# Fitting a nanobody to a Stenotrophomonas regulator

The target is a transcriptional regulator from the bacterium Stenotrophomonas, or possibly one domain of it. The site is mostly helical, with connecting loops, and mixes hydrophobic and charged side chains.

Target sequence: MPSQLAQPSTRQRFGNRLQVARKAMGLTQQQLGTRIGLEIDVAATRINRYERGVHDPDSETAQRLAKELGLPLAYLYSDNDILAEAILTFAKLPLESQEEALSLLKSLVNRQPGDKSPE

Starting nanobody: DVQLVESGGGLVQAGGSLRVSCAASGRTFSILFMGWFRQAPGKEREFVAAIAELGGYTYYADSVKGRFTISRDSAKNTVYLQMNSLKPEDTAVYYCAALRIGKGGTYDYEGSYAYWGQGTQVTVSS

A model of the two together, with the target as the first chain:
Amino acid sequence: MPSQLAQPSTRQRFGNRLQVARKAMGLTQQQLGTRIGLEIDVAATRINRYERGVHDPDSETAQRLAKELGLPLAYLYSDNDILAEAILTFAKLPLESQEEALSLLKSLVNRQPGDKSPE
Amino acid sequence: DVQLVESGGGLVQAGGSLRVSCAASGRTFSILFMGWFRQAPGKEREFVAAIAELGGYTYYADSVKGRFTISRDSAKNTVYLQMNSLKPEDTAVYYCAALRIGKGGTYDYEGSYAYWGQGTQVTVSS
């Protein structure tokens, strides 16, 4: 059964998130590429291909991109939009609030149907 | 729903300094980037500086690099733009803007700054 609404691939999500963050920081594709260590003559082309979802960066390059843009690497790769929002929101919390949020999430897991939690 | 209120604008002599502030309220925990933009009379609005809420990374337009510093006070949900060595060319209305994570982890308004303050006037006399 074909989907009437095409979902973006992992590459397309990564690329879109990358492009939005780069633009929000006022960076050109060439500037971002050179800042993460790409050669100036290929920097813009490489970033453009990542943003369009045509090419995957290797893991080291992805880490440099995330760091340069102030994003968690896990956000850039998340396929689940709810999980992506959770990652960003959680990352903004101070440690004490992260511990509270995690405790709440664990309690929700224990309340899943079919869970045989001890009394 | 994010609301942004700028303050701190005014008249200053060339070579002087001024700090503008942007207080954010509402659903501020979902803000991902904060930026400063400016618009001089008869010109298009232009990017000045941005700060990532995670990690505090900053970026500046070339015209202000080395003279302006963006910073934040996360306890007060406030972003500052410290403007030093001001020039008459810096005269503009300065706008604070925010890019927020939308529901489901997408950016509000298809990845552009969606929330804007009313602006604060900065005037640099020669």
């Amino acid at each position: 059964m074909p989907s009437q609404l095409a979902q973006p691939s992992t590459r397309q999500r990564f690329g879109n998130r990358l492009q939005v963050a780069r633009k929000a920081m006022g960076l050109t594709q060439q500037q971002l590429g050179t800042r993460i260590g790409l050669e100036i003559d290929v920097a813009a082309t490489r970033i453009n291909r990542y943003e369009r979802g045509v090419h995957d960066p290797d893991s080291e390059t992805a880490q440099r991109l995330a760091k340069e843009l102030g994003l968690p690497l896990a956000y850039l790769y998340s396929d689940n939009d709810i999980l992506a929002e959770a990652i960003l929101t959680f990352a903004k919390l101070p440690l004490e609030s992260q511990e509270e949020a995690l405790s709440l999430l664990k309690s929700l897991v224990n309340r899943q149907p079919g869970d045989k939690s001890p009394e | 729903d994010v609301q942004l209120v700028e303050s701190g604008g005014g008249l200053v002599q060339a070579g002087g300094s001024l700090r503008v502030s942007c207080a954010a309220s509402g659903r501020t925990f979902s803000i991902l980037f904060m930026g400063w933009f400016r618009q001089a009379p008869g010109k298009e609005r232009e990017f000045v500086a941005a700060i990532a809420e995670l990690g505090g990374y900053t970026y500046y337009a070339d015209s202000v690099k080395g003279r302006f510093t963006i910073s934040r006070d996360s306890a007060k949900n406030t972003v500052y733009l410290q403007m030093n060595s001001l020039k008459p060319e810096d005269t503009a209305v300065y706008y604070c803007a925010a890019l927020r994570i939308g529901k489901g982890g997408t950016y509000d308004y298809e990845g552009s700054y969606a929330y804007w303050g009313q602006g604060t006037q900065v005037t640099v006399s020669s």

All structures and binding effects here are computed rather than measured. Numbering runs sequentially along each chain, without an antibody scheme. Each round mutates the current lead, initially the starting nanobody, and mutations carry forward only when a variant takes over.

## Around the three binding loops

Round 1. Binder I31 makes a backbone hydrogen bond to target K92, Y57 rests on target K67 and G70, and G105 grazes target Y75 and D81. Does I31Y/Y57H/G105Y tend to improve or spoil binding?

Prediction: It tends to spoil it badly. No reliable binding arrangement emerges; the added tyrosines may crowd the interface.

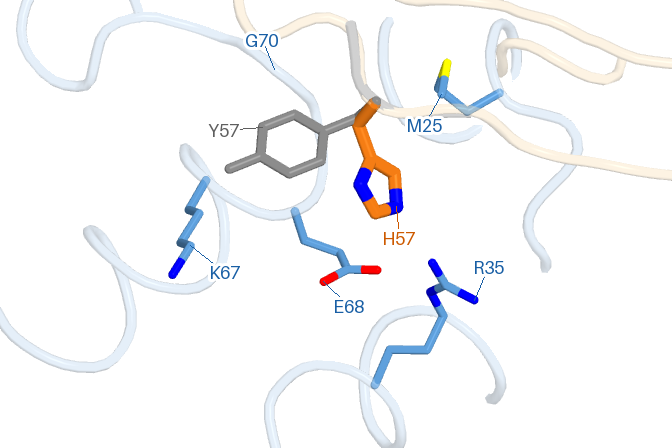
Y57H overlaid on the earlier pose near target K67, E68 and G70, with the old side chain gray, the new orange and target residues blue. Only one of the repeated predictions is pictured each time, with dashes for its possible hydrogen bonds; a bond that most other predictions lack is treated as absent in the text.

Round 2. Binder E53 and G104 lightly touch target K92 and D81, respectively. What does E53D/G104F do to affinity?

Prediction: Reduces it. D53 forms a salt bridge with target K92, but the nanobody sits differently, with F104 against target P8, Q12 and N16. Repositioning may cost more than these contacts return.

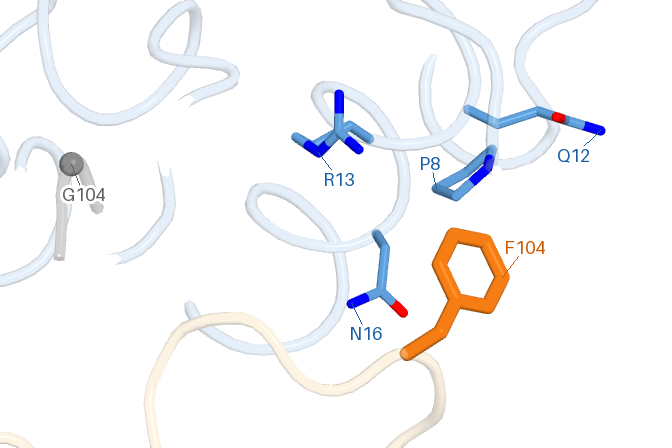
G104F near target P8, Q12 and N16, with the old binder overlaid on the new pose.

Round 3. Binder F33 covers target A21, A24 and M25; A52 brushes target M25, L69 and G70; L54 meets target P72, A91 and K92. Is F33L/A52L/L54N better, worse or the same for binding?

Prediction: Far worse. The model cannot place it reliably. Shrinking one hydrophobic contact, making another polar and enlarging position 52 could each hurt.

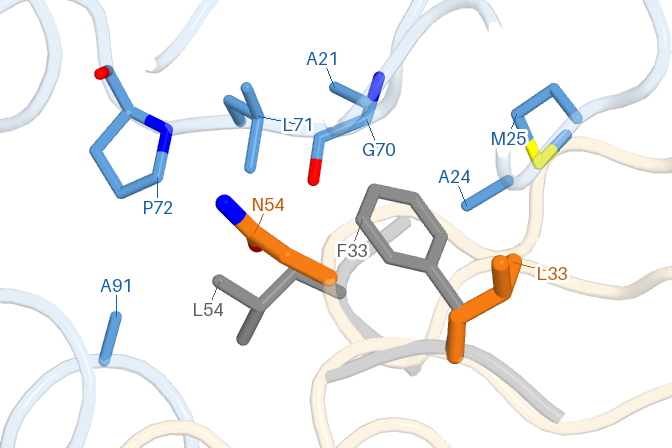
F33L and L54N overlaid on the earlier pose near target A24, M25 and P72.

Round 4. Binder A52 skims target M25, L69 and G70, while E110 and S112 in CDR3 make no lasting contact. What should A52N/E110R/S112G do to binding strength?

Prediction: Probably strengthen it, and this becomes the current lead. N52 lies against target M25 and hydrogen-bonds to the backbone of target L69 and G70. An amide suits exposed backbone, a plausible explanation, though R110 and G112 could help without touching the target.

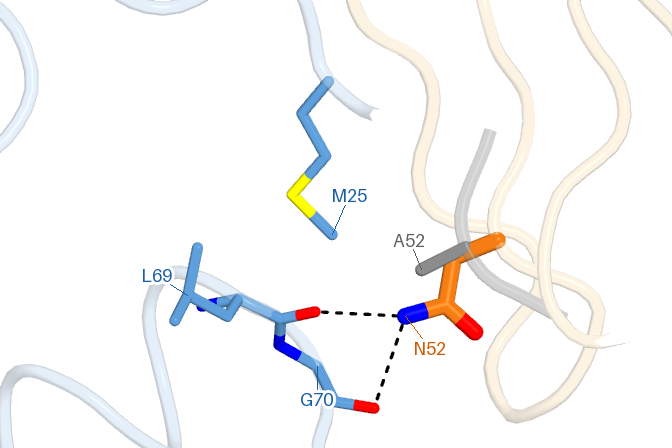
A52N beside target M25, L69 and G70.

## The hydrophobic patches

Round 5. Binder L32 rests on target L71 and L88, G104 grazes target D81, I82 and E85, and G112 has no steady partner. Does L32E/G104Y/G112N push affinity up or down?

Prediction: Down. E32 keeps target L88 but loses L71. Y104 and N112 only brush target D81 and K23, respectively, while binder E53 settles against target K92. Placing a charge beside leucines is a likely cost.

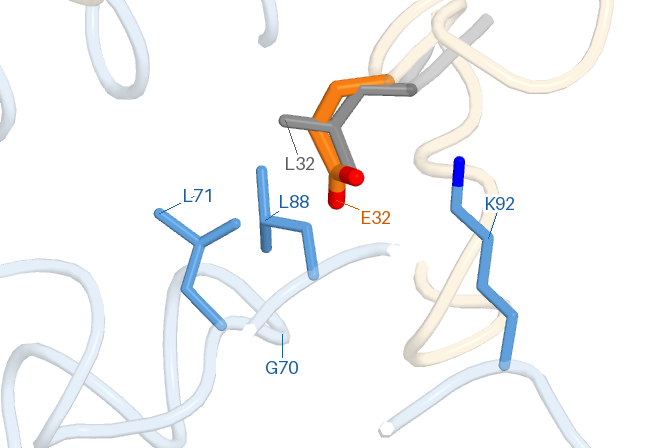
L32E near target L71 and L88.

Round 6. Binder A50 and Y59 both touch target M25; Y59 also meets target R35 and hydrogen-bonds to the backbone of target E68. Does A50L/Y59L give the target a stronger partner?

Prediction: No, a much weaker one, with no dependable placement. Leucine may be too large at 50 and cannot supply tyrosine's hydrogen bond at 59.

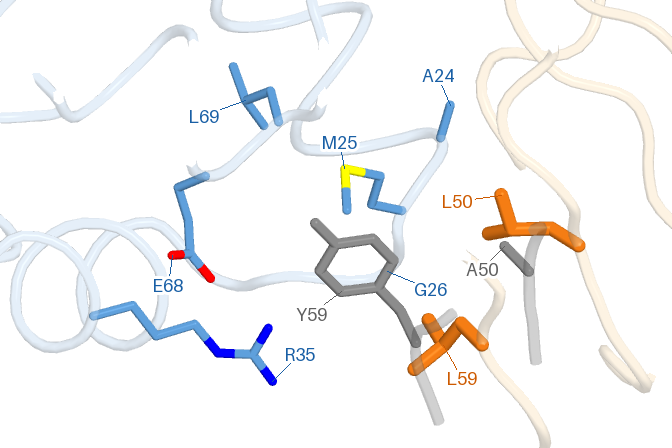
A50L and Y59L near target M25, R35 and E68.

Round 7. In CDR1, S30 grazes target K92 and F33 covers target A21, A24 and M25. Does S30A/F33Q improve or spoil binding?

Prediction: It spoils it severely. The complex becomes uncertain, possibly because polar glutamine replaces a ring well suited to this nonpolar patch.

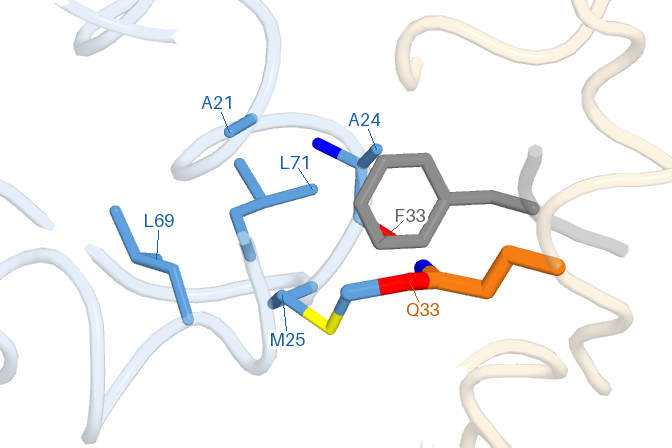
F33Q facing target A21, A24 and M25.

Round 8. Binder L54 nestles among target L71, P72, A91 and K92, while G102 skims target E85. What does L54F/G102R do to affinity?

Prediction: Reduces it sharply, leaving no convincing fit. The ring may overfill leucine's space, or arginine may disturb CDR3.

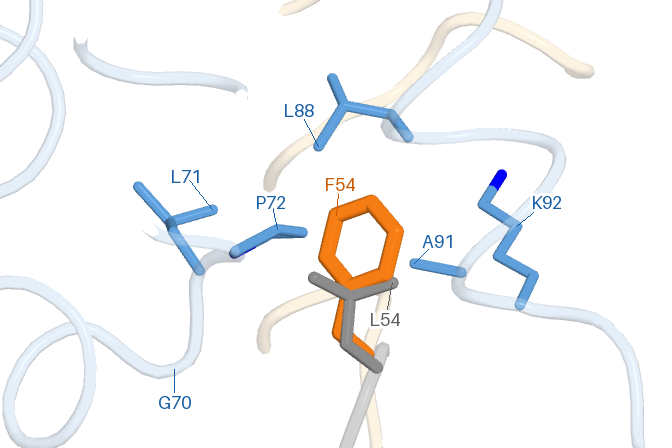
L54F among target L71, P72, A91 and K92.

## CDR2 and its neighbors

Round 9. Binder Y59 contacts target M25, R35 and the E68 backbone, while G105 brushes target D81. Is Y59F/G105A better, worse or the same as the current lead?

Prediction: Much worse, without a settled orientation. Losing a hydroxyl or glycine's flexibility could matter, but the contacts hardly explain so large a drop.

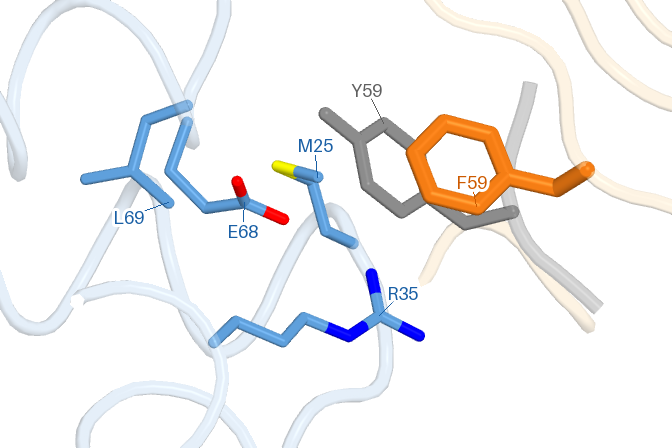
Y59F near target M25, R35 and E68.

Round 10. Binder I31 bonds through its backbone to target K92, L54 sits by target P72 and A91, and Y113 touches target A24 and hydrogen-bonds to its backbone. What would I31T/L54W/Y113F do to binding?

Prediction: Probably weaken it greatly. No trustworthy complex appears. Tryptophan's bulk and the missing hydroxyl at 113 are both suspects.

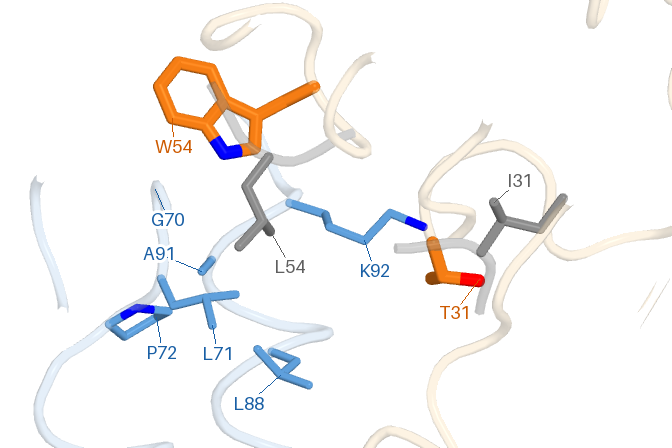
L54W and I31T overlaid on the earlier pose near target P72, A91 and K92.

Round 11. Binder Y57 now rests on target G70, and G111 makes no stable contact. Does Y57K/G111N move affinity up or down?

Prediction: Up, by a lot, making this the current lead. K57 lies along target E68, forms a salt bridge with it, and hydrogen-bonds to the backbone of target K67 and E68. Binder L32 loses target L88, and Y59 loses target R35. Lysine's flexible reach and positive charge probably suit this helix end, although N111, which finds no partner, is not tested separately.

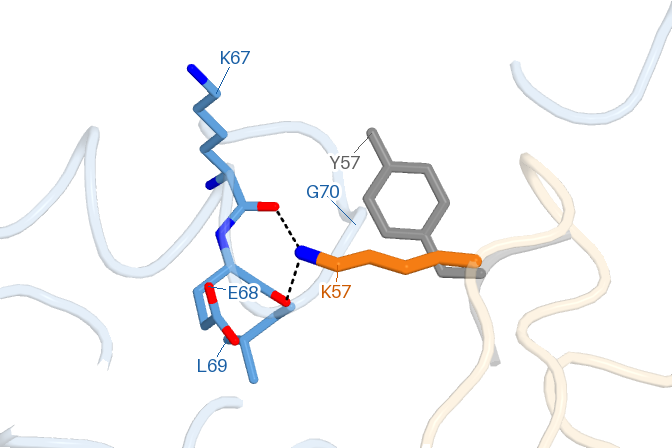
Y57K beside target K67, E68 and G70.

Round 12. Binder S30 skims target K92, and L32 leans on target L71. Does S30Y/L32N make a stronger partner?

Prediction: No, a far weaker one that the model cannot seat securely. Asparagine may sacrifice a hydrophobic contact, and tyrosine may crowd CDR1.

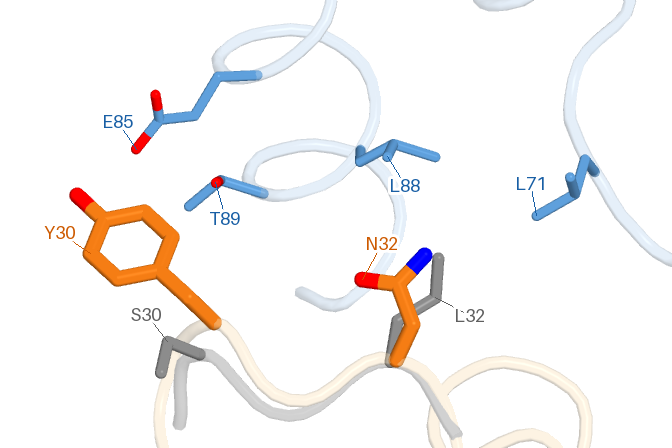
S30Y and L32N overlaid on the earlier pose near target L71, E85 and L88.

Round 13. Binder F33 and L54 occupy the patches around target M25 and P72, respectively, while Y107 meets target D81. Does F33L/L54R/Y107D help or spoil binding?

Prediction: It spoils it badly, and the placement is unreliable. Poorer hydrophobic packing could contribute, as could repulsion between the new aspartate and target D81.

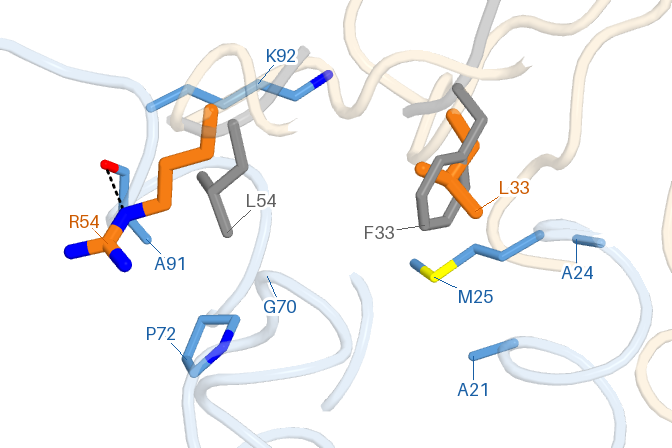
F33L and L54R near target A24, M25, P72 and K92.

Round 14. Binder E53 grazes target K92, while L54 contacts target L71, P72, A91 and K92. What does E53Y/L54I do to affinity?

Prediction: Reduces it. Y53 still only grazes target K92. I54 keeps target A91 and K92 but trades L71 and P72 for L88, suggesting that leucine's branching fits better. Binder L32, N52 and Y59 gain packing against target L88, M25 and R35, respectively, apparently without compensating.

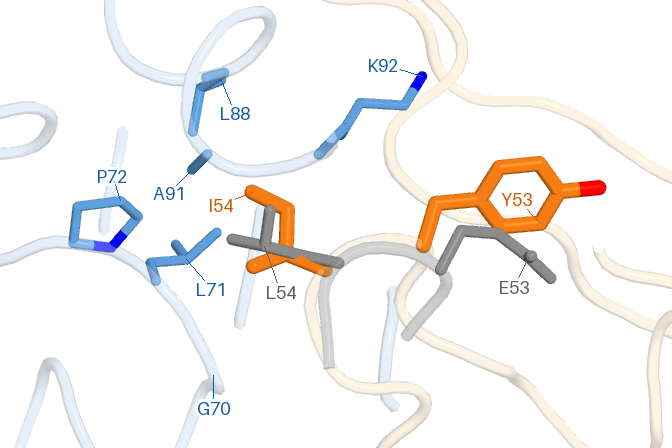
E53Y and L54I near target P72, L88 and K92.

Round 15. Binder N52 hydrogen-bonds to the backbone of target L69 and G70, and Y109 lies on target N16 and V20. Is N52R/Y109I better, worse or the same for binding?

Prediction: Far worse. R52 touches the same residues without those bonds, and I109 retains only target V20. The nanobody shifts, gaining contacts with target D81, E85 and L88 while L54 loses target L71. Arginine may be too long to reproduce asparagine's geometry.

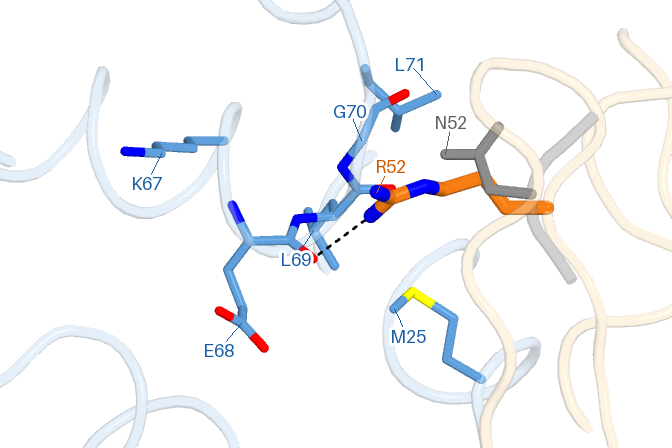
N52R beside target L69 and G70.

Round 16. Binder N52 bonds to the target backbone at L69 and G70, K57 pairs with target E68, and Y109 covers target N16 and V20. What should N52T/K57Y/Y109P do to binding strength?

Prediction: Probably weaken it greatly. T52 touches target M25 and G70, and Y57 touches target K67, E68 and G70, but their polar bonds disappear, a likely cost. P109 exchanges its position's packing for a backbone hydrogen bond to target K23.

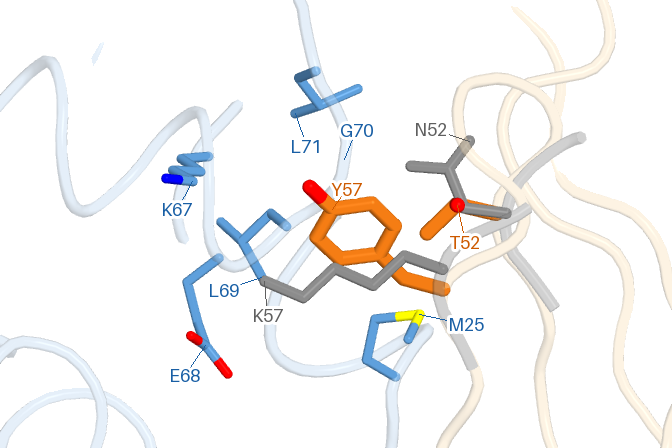
N52T and K57Y near target M25, E68 and G70.

Round 17. Binder E53 brushes target K92, and L99 skims target V20 and A24. Does E53R/L99M push affinity up or down?

Prediction: Steeply down, with no clear binding arrangement. Arginine might repel target K92, but such light contacts leave the cause open.

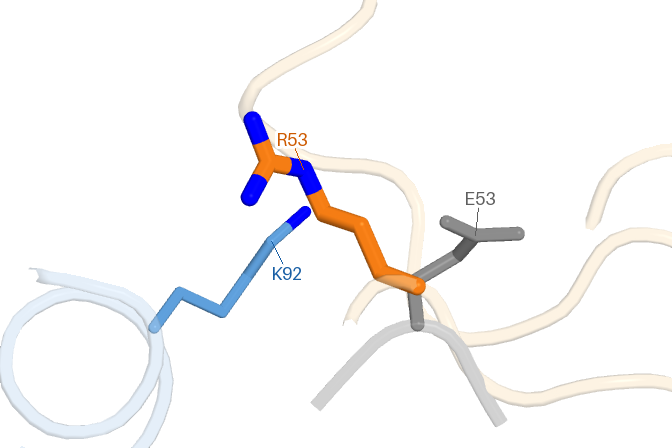
E53R overlaid on the earlier pose near target K92.

## The whole interface

The best design comes from round 11, combining A52N/E110R/S112G with Y57K/G111N. Its interface is confidently modelled, and its predicted binding is far better than the starting nanobody's.

Final sequence: DVQLVESGGGLVQAGGSLRVSCAASGRTFSILFMGWFRQAPGKEREFVAAINELGGKTYYADSVKGRFTISRDSAKNTVYLQMNSLKPEDTAVYYCAALRIGKGGTYDYRNGYAYWGQGTQVTVSS

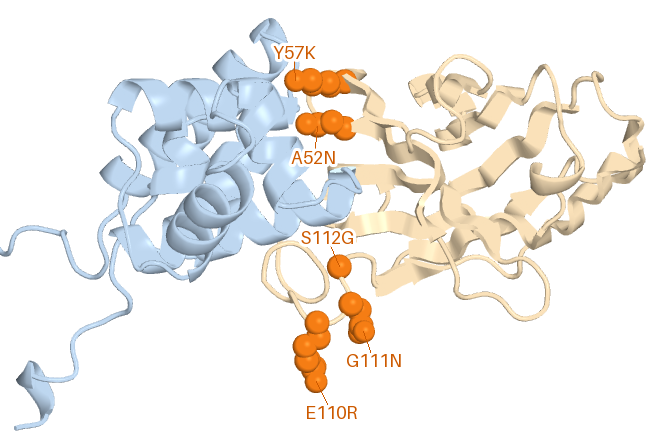
The final complex, with the target pale blue, the binder pale orange and side chains that differ from the start as orange spheres.

The predictions favor hydrophobic contacts edged by well-placed polar groups. Binder F33, F47 and Y59 gather aromatic rings around target M25, while L32 and L54 meet target L71. Position 52 favors an amide that bonds to the target backbone, and position 57 a lysine reaching target E68. The CDR1 backbone holds target K92, and binder I101, Y107, Y109 and Y113 extend the contact surface.

Because mutations always come in groups, individual preferences remain inferences. Still, the predictions favor keeping leucine at binder position 54 and phenylalanine at 33, avoiding polar replacements at 32, and leaving the CDR3 glycines at 102, 104 and 105 unenlarged.